Substitutions in an antibody Fv designed against DctD

The target was the response regulatory domain of DctD, the C4-dicarboxylate transport transcriptional regulatory protein of Rhizobium meliloti: SVFLIDDDRDLRKAMQQTLELAGFTVSSFASATEALAGLSADFAGIVISDIRMPGMDGLALFRKILALDPDLPMILVTGHGDIPMAVQAIQDGAYDFIAKPFAADRLVQSARRAE

The starting Fv, with heavy (H:) and light (L:) chains each numbered sequentially, was: VH: EVQLVQSGAEVKKPGESLKISCKGSGYDFTIFEIGWVRQMPGKGLEWMGDILPKTSSTYYSEKFKVQVTISADKSISTAYLQWSSLKASDTAMYYCARPLSLLTIFPGYWGQGTLVTVSS VL: DIVMTQTPLSLSVTPGQPASISCRSSQSLEDSDGNNFLHWYLQKPGQSPQLLIYEASNRAEGVPDRFSGSGSGTDFTLKISRVEAEDVGVYYCMQDSQTPYTFGQGTKVEIK

Folding the sequences together gives this model.
Amino acid sequence: SVFLIDDDRDLRKAMQQTLELAGFTVSSFASATEALAGLSADFAGIVISDIRMPGMDGLALFRKILALDPDLPMILVTGHGDIPMAVQAIQDGAYDFIAKPFAADRLVQSARRAE
Amino acid sequence: EVQLVQSGAEVKKPGESLKISCKGSGYDFTIFEIGWVRQMPGKGLEWMGDILPKTSSTYYSEKFKVQVTISADKSISTAYLQWSSLKASDTAMYYCARPLSLLTIFPGYWGQGTLVTVSS
Amino acid sequence: DIVMTQTPLSLSVTPGQPASISCRSSQSLEDSDGNNFLHWYLQKPGQSPQLLIYEASNRAEGVPDRFSGSGSGTDFTLKISRVEAEDVGVYYCMQDSQTPYTFGQGTKVEIK
Repeated sequence: SVFLIDDDRDLRKAMQQTLELAGFTVSSFASATEALAGLSADFAGIVISDIRMPGMDGLALFRKILALDPDLPMILVTGHGDIPMAVQAIQDGAYDFIAKPFAADRLVQSARRAE
Repeated sequence: EVQLVQSGAEVKKPGESLKISCKGSGYDFTIFEIGWVRQMPGKGLEWMGDILPKTSSTYYSEKFKVQVTISADKSISTAYLQWSSLKASDTAMYYCARPLSLLTIFPGYWGQGTLVTVSS
Repeated sequence: DIVMTQTPLSLSVTPGQPASISCRSSQSLEDSDGNNFLHWYLQKPGQSPQLLIYEASNRAEGVPDRFSGSGSGTDFTLKISRVEAEDVGVYYCMQDSQTPYTFGQGTKVEIK
């Protein structure tokens, strides 16, 4: 099971489709706030989120997830200028980051390793 | 009842070190960030940074990143703000704060403040 | 950094009269689901700040209904329908959309 967060509607739908074709059950969200409200302490999947988003960004979301379950795998999708934020998140225990632009295989590969 | 209780006022000289504290009670201290906010005399509010006690993950405003250290000891439900060498410009009121809920960032609960006076 | 600009910086109000404080942000505080990351605080003389309004329009617990917030995006307003003596202090808007989180300069409200 995957929680997928990206404010870009087209990219979010493409990533969801890619993951579903690879066999994942995906719940997708336009904002970190809505995704966070839907997570429970016993969620046993993975979280995939863009870093730069209006409102709560992906790093702030990660911090809230650390409070909930520091062992919950989180994969961050980064733009070019977001690498320092991604490195900080990895140092704090995020599972992986994927730089944009990325191939569909890279996304699926990271998600499979995280499950 | 959620409470944040800060250590008492400090009068210091330039060059001295200082560690002030914020003790949280009435909730699970480990899962809520503790933020620090500075208010220089007669001035507004400035967010300095925060810490998640469960993991010690810390974030700093770039303005304060090399000037202070934020830490926590979750075994005694206490967060700290620390200077290695105080300057007169560090004279201010310092507040700790906790988010309103697990779903929010903005302060919902505030400590009473710690006045730090640095003068020769 | 997101700059938060409050107007006016000072208000002197006859008791029982309304007051209005504006807060403008240098970029939108609204997320893709319409949530606004703008909050209002009151700091009464000699006290810590206290939350009044969160997410633009929601009153915090215990806050009287004479306080209301409105606005979205970059333009936000705090209104007090009838100012009372206990409302004296400095009002701050605050954004938590992007780090560093930032406050407006404050609006001092006094009784005439």

All structures and binding effects described here were predicted by computer, and none was measured.

The first variant was H:I31->W/L:S97->Q. H:I31 grazed target A67, while L:S97 lay against target G55 and hydrogen-bonded to its backbone. Predicted affinity decreased sharply, and the Fv could not be placed reliably. Either larger side chain may have lacked room.

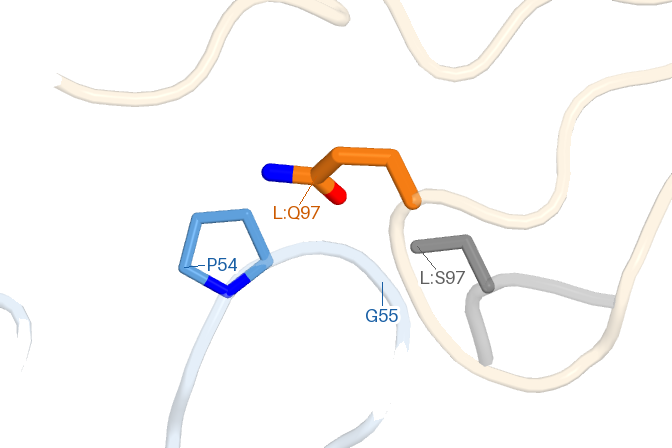
L:S97->Q near target P54 and G55, with the old side chain gray, the new one orange and target residues blue. Throughout, dashed lines are the polar contacts of just the one model drawn; a bond that most other predictions lack is treated as absent in the text.

In H:I51->Y/H:S57->Y, the isoleucine had brushed target R63, and the serine had hydrogen-bonded to R63 and D92. This was a far poorer predicted binder, with no dependable binding arrangement. The added rings may have crowded the interface or distorted CDR-H2.

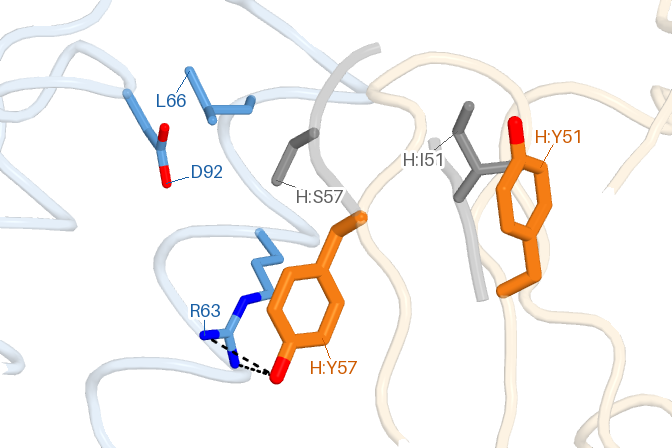
H:S57->Y/H:I51->Y beside target R63, L66 and D92.

H:T58->S trimmed a residue with no consistent target contact. Predicted affinity was essentially unchanged. The serine only skimmed target Q88, suggesting that the missing methyl group mattered little.

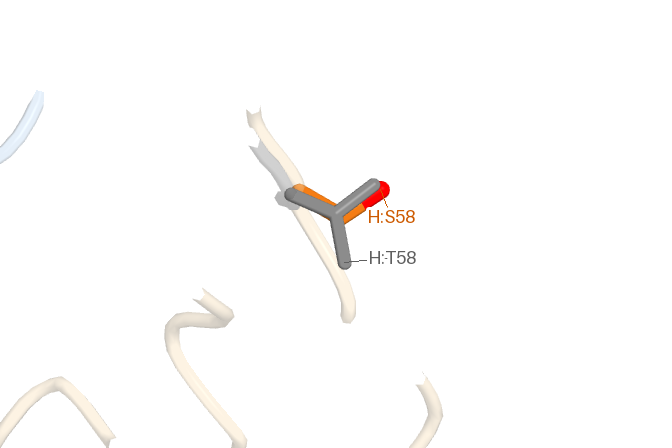
H:T58->S, with no target residue near enough to draw.

H:E33->Q neutralized a CDR-H1 glutamate that formed a salt bridge with target K64. Predicted affinity decreased. Glutamine still hydrogen-bonded to K64, so the charge itself was probably what counted.

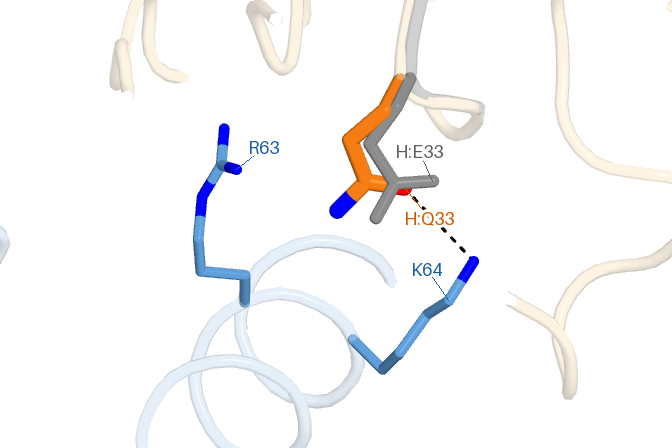
H:E33->Q beside target R63 and K64.

H:S57->I replaced the CDR-H2 serine whose hydroxyl bonded to target R63 and D92. The variant was a better predicted binder and became the baseline, the design on which further substitutions were made. Isoleucine kept the backbone hydrogen bond to R63 and nestled against R63 and D92, while H:E33 gained a salt bridge to R63. Filling this space seemed worth more than the hydroxyl's bonds.

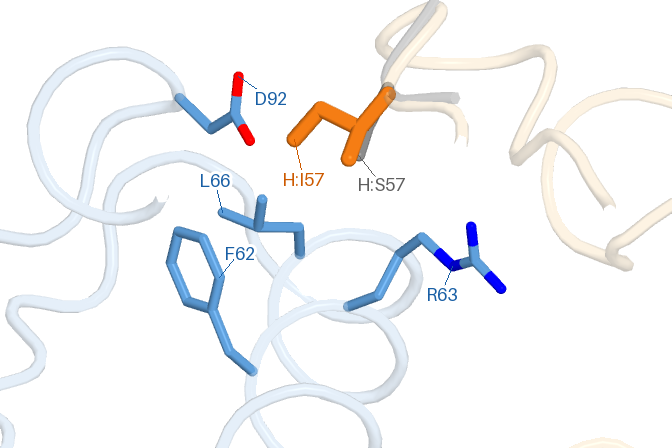
H:S57->I among target F62, R63, L66 and D92.

H:I57->L/L:D33->E changed that isoleucine and a CDR-L1 aspartate that hydrogen-bonded to target S31, close to the like-charged E34. Predicted affinity decreased. Leucine touched D92 but lost both the packing and the backbone bond with R63, and the glutamate shifted to target A30. Leucine's different branching may have fitted less well.

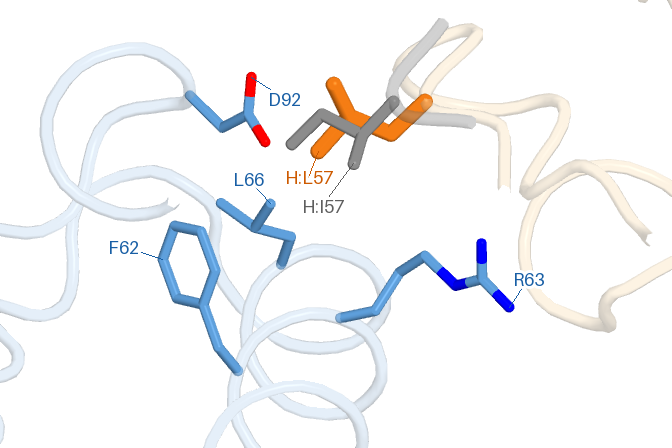
H:I57->L among target F62, R63, L66 and D92.

H:L102->D/H:L103->W/H:I105->Y reworked CDR-H3, where H:L102 bonded through its backbone to target K64, and the other two touched target L36 and M56, respectively. The result was a poorer predicted binder. Tryptophan stayed on L36, and tyrosine added contacts with target A60, R63 and K64, but aspartate lost the K64 bond and H:E33 lost its R63 bridge. Those losses may have outweighed the extra packing.

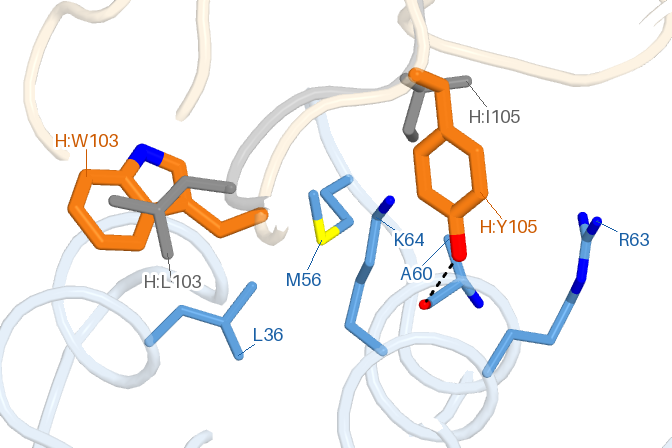
H:I105->Y/H:L103->W with target L36, M56, A60, R63 and K64.

Next came H:I31->Y/H:K54->W/L:D31->R. The isoleucine had grazed target A67, the lysine had bonded to the A67 backbone and touched P70, and the aspartate had rested against target S31. Predicted affinity decreased steeply. The modelled placement was too uncertain to implicate any one substitution.

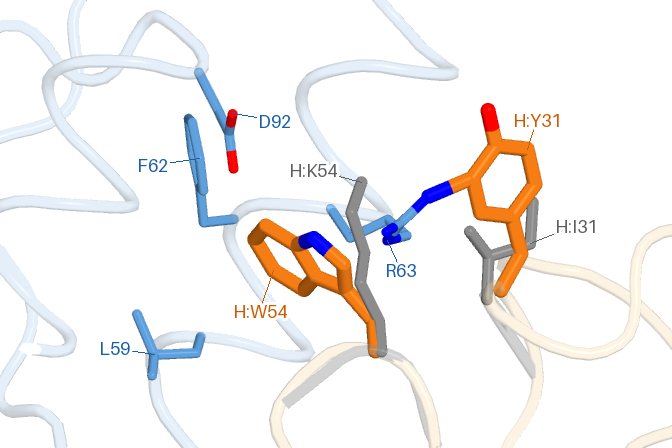
H:K54->W/H:I31->Y with target L59, F62, R63 and D92, the old binder overlaid on the new pose.

H:I57->S/L:Q98->E restored serine in place of the isoleucine against target R63 and D92, and replaced a glutamine bonded to the backbones of target M53 and G55. This made a poorer predicted binder. Serine recovered its hydrogen bonds but gave up the packing, while glutamate made no lasting contact. Undoing the earlier gain probably explained at least part of the decline.

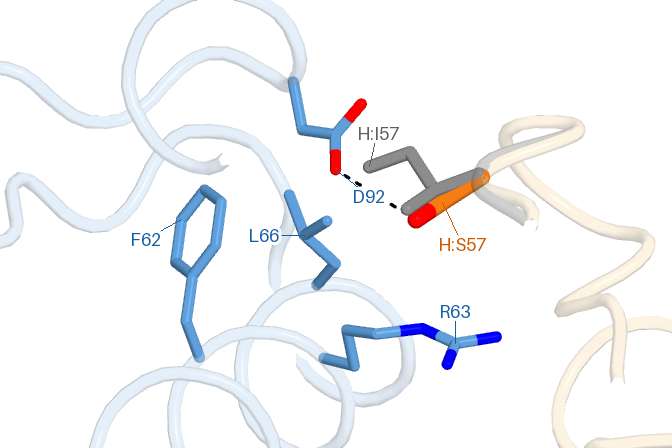
H:I57->S among target F62, R63, L66 and D92.

L:D33->E was then tried alone, lengthening the aspartate beside target S31 and E34. Predicted affinity held level, and the baseline stayed. Glutamate traded the S31 hydrogen bond for contact with target A30 and remained near E34. This neutral result pointed to H:I57->L as the cost in the earlier pair.

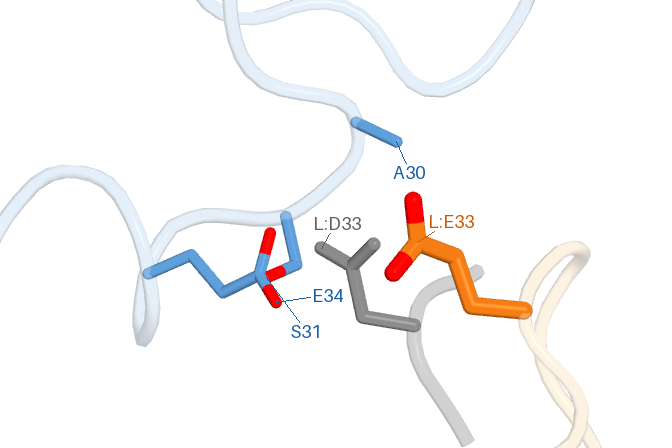
L:D33->E near target A30, S31 and E34.

H:E33->D shortened the acid that bridged to target R63 and K64. A large decrease in predicted affinity followed. Aspartate paired with R63 but no longer with K64. Together with the glutamine result, this suggested that the position needed both negative charge and enough length to reach K64.

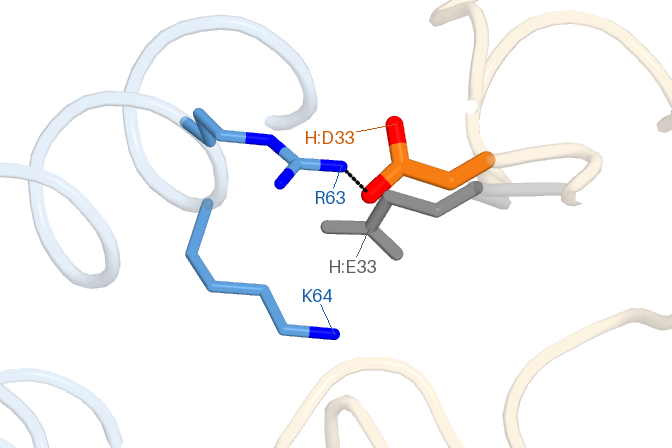
H:E33->D beside target R63 and K64.

H:K54->Y/H:Y59->D/L:D33->L altered the lysine bonded to target A67, a tyrosine lying along target L59 and R63, and the aspartate bonded to target S31. It was a much poorer predicted binder, and the Fv shifted on the target. H:Y54 touched A67 and P70 without the hydrogen bond, H:D59 hardly reached R63, and L:L33 met target A30 and E34. Losing the H:Y59 ring and its bond to the L59 backbone was a plausible cause, though not an isolated one.

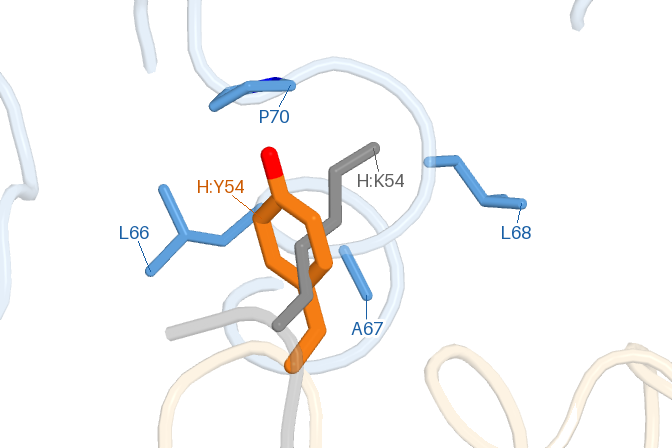
H:K54->Y near target L66, A67, L68 and P70.

H:I57->S/H:I105->F/L:Q98->Y replaced residues that contacted target R63 and D92, M56, and the M53 and G55 backbones, respectively. Predicted affinity decreased. Phenylalanine left M56 for target A60, R63 and K64, serine made only faint contacts, and tyrosine found no steady partner. As in the variant with H:Y105, H:E33 lost its R63 bridge, but the return to serine could also have accounted for that.

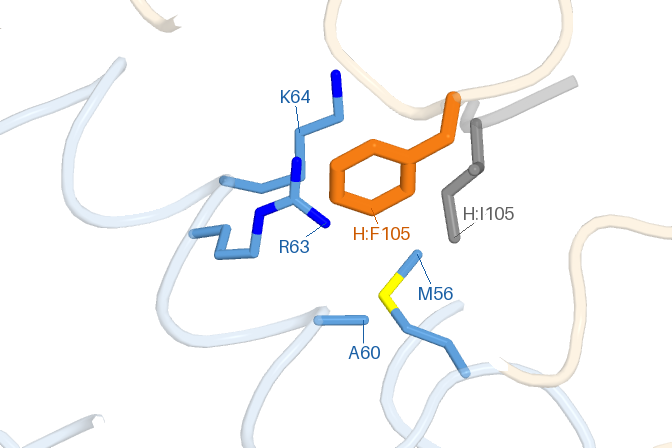
H:I105->F with target M56, A60, R63 and K64.

L:N35->K put a positive charge where asparagine had hydrogen-bonded to target E34. The variant was a comparable predicted binder and was not kept. Lysine settled against target T33 without forming a salt bridge to E34, which may be why the charge brought no benefit.

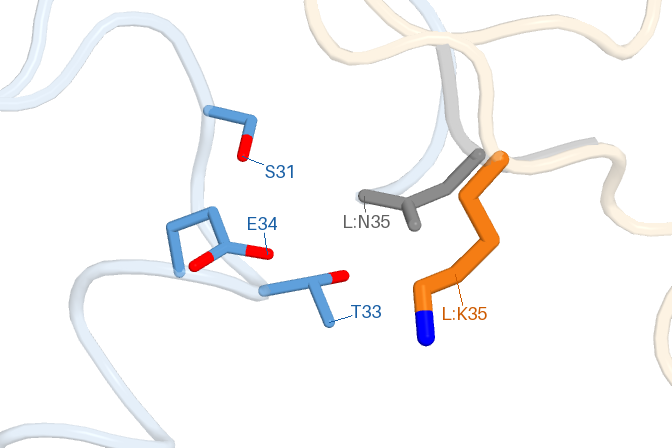
L:N35->K near target S31, T33 and E34.

H:L102->F/L:D33->E changed the leucine whose backbone bonded to target K64, along with the aspartate beside target S31. Predicted affinity increased, and both substitutions entered the baseline. Phenylalanine kept the backbone bond and fitted against target L36, K64, A67 and L68, while glutamate again moved to A30. Since L:D33->E alone had been neutral, the gain likely came from the ring covering this largely hydrophobic patch.

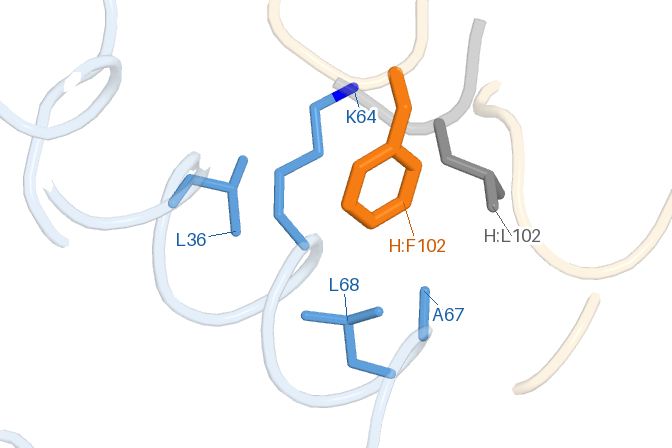
H:L102->F with target L36, K64, A67 and L68.

Of the residues changed in H:F32->L/H:T55->V/L:N36->Q, only the threonine had a steady target contact, with L66. Predicted affinity decreased slightly. Valine touched target L66 and A67, and the other two stayed off the interface. Small losses nearby, including the backbone bond from H:D50 to target R63, may have tipped the balance.

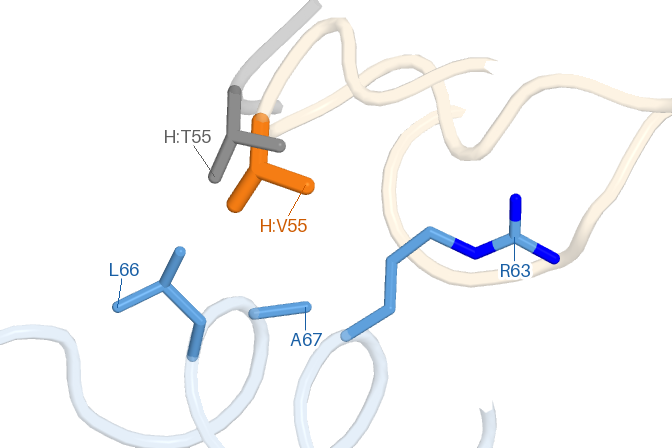
H:T55->V near target R63, L66 and A67.

H:K54->L/H:S101->D replaced the lysine bonded to target A67 and a serine that skimmed target K64. Predicted affinity stayed about the same, and neither was retained. Leucine only brushed target L66 and A67, and aspartate formed no bridge to K64. The lysine's hydrogen bond appeared dispensable, unless the two effects cancelled.

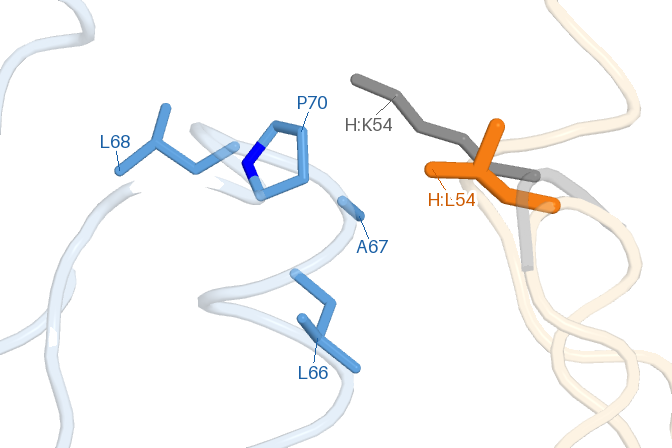
H:K54->L near target L66, A67, L68 and P70.

L:Q98->E/L:T99->S/L:Y101->F changed three CDR-L3 residues, none consistently touching the target in this baseline. The variant was a slightly better predicted binder, and all three were kept. Only the serine reached the target, lightly touching D57, so the contacts did not explain the gain.

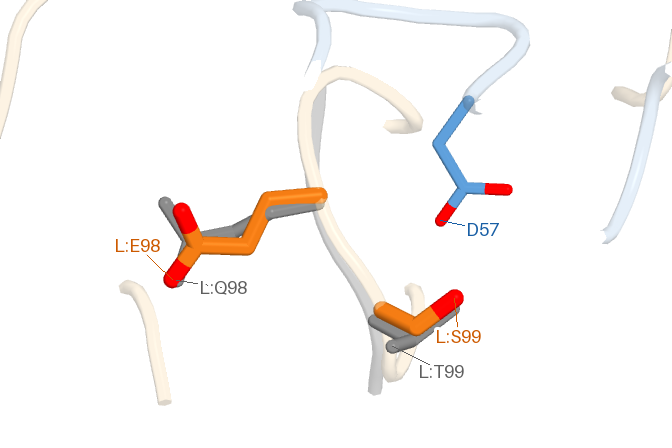
L:T99->S/L:Q98->E near target D57.

The best design overall thus carried H:S57->I/H:L102->F/L:D33->E/L:Q98->E/L:T99->S/L:Y101->F. It was a far better predicted binder than the start, with a confidently modelled interface: VH: EVQLVQSGAEVKKPGESLKISCKGSGYDFTIFEIGWVRQMPGKGLEWMGDILPKTSITYYSEKFKVQVTISADKSISTAYLQWSSLKASDTAMYYCARPLSFLTIFPGYWGQGTLVTVSS VL: DIVMTQTPLSLSVTPGQPASISCRSSQSLEDSEGNNFLHWYLQKPGQSPQLLIYEASNRAEGVPDRFSGSGSGTDFTLKISRVEAEDVGVYYCMQDSESPFTFGQGTKVEIK

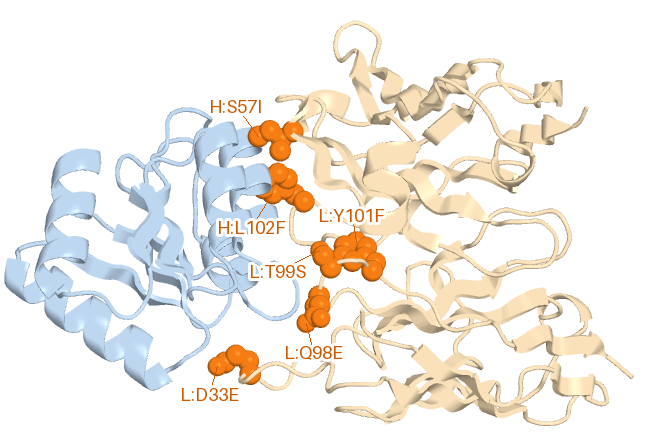
The whole final complex, with the target pale blue, the binder pale orange and side chains that differ from the start as orange spheres.

The predictions favored a binder that met target R63 and K64 with acids and surrounded them with well-fitted hydrophobic side chains. H:D50, never varied, paired with R63, while H:33 did best with glutamate's charge and reach toward K64. Isoleucine suited H:57, against R63 and D92, better than serine or leucine, and phenylalanine at H:102 covered the target's L36, A67 and L68 patch. H:Y59 on target L59, H:L103 on L36, H:I105 on M56, and L:F37 and L:S97 at the target's P54–G55 loop extended the interface.

The predictions argued most clearly against shortening or neutralizing H:E33 and against giving up H:I57. Variants with aromatic rings at H:31, H:51, H:54, H:57, H:103 or H:105, aspartate at H:59 or H:102, or glutamine at L:97 were also poorer predicted binders, although each of those substitutions was tried only in combination.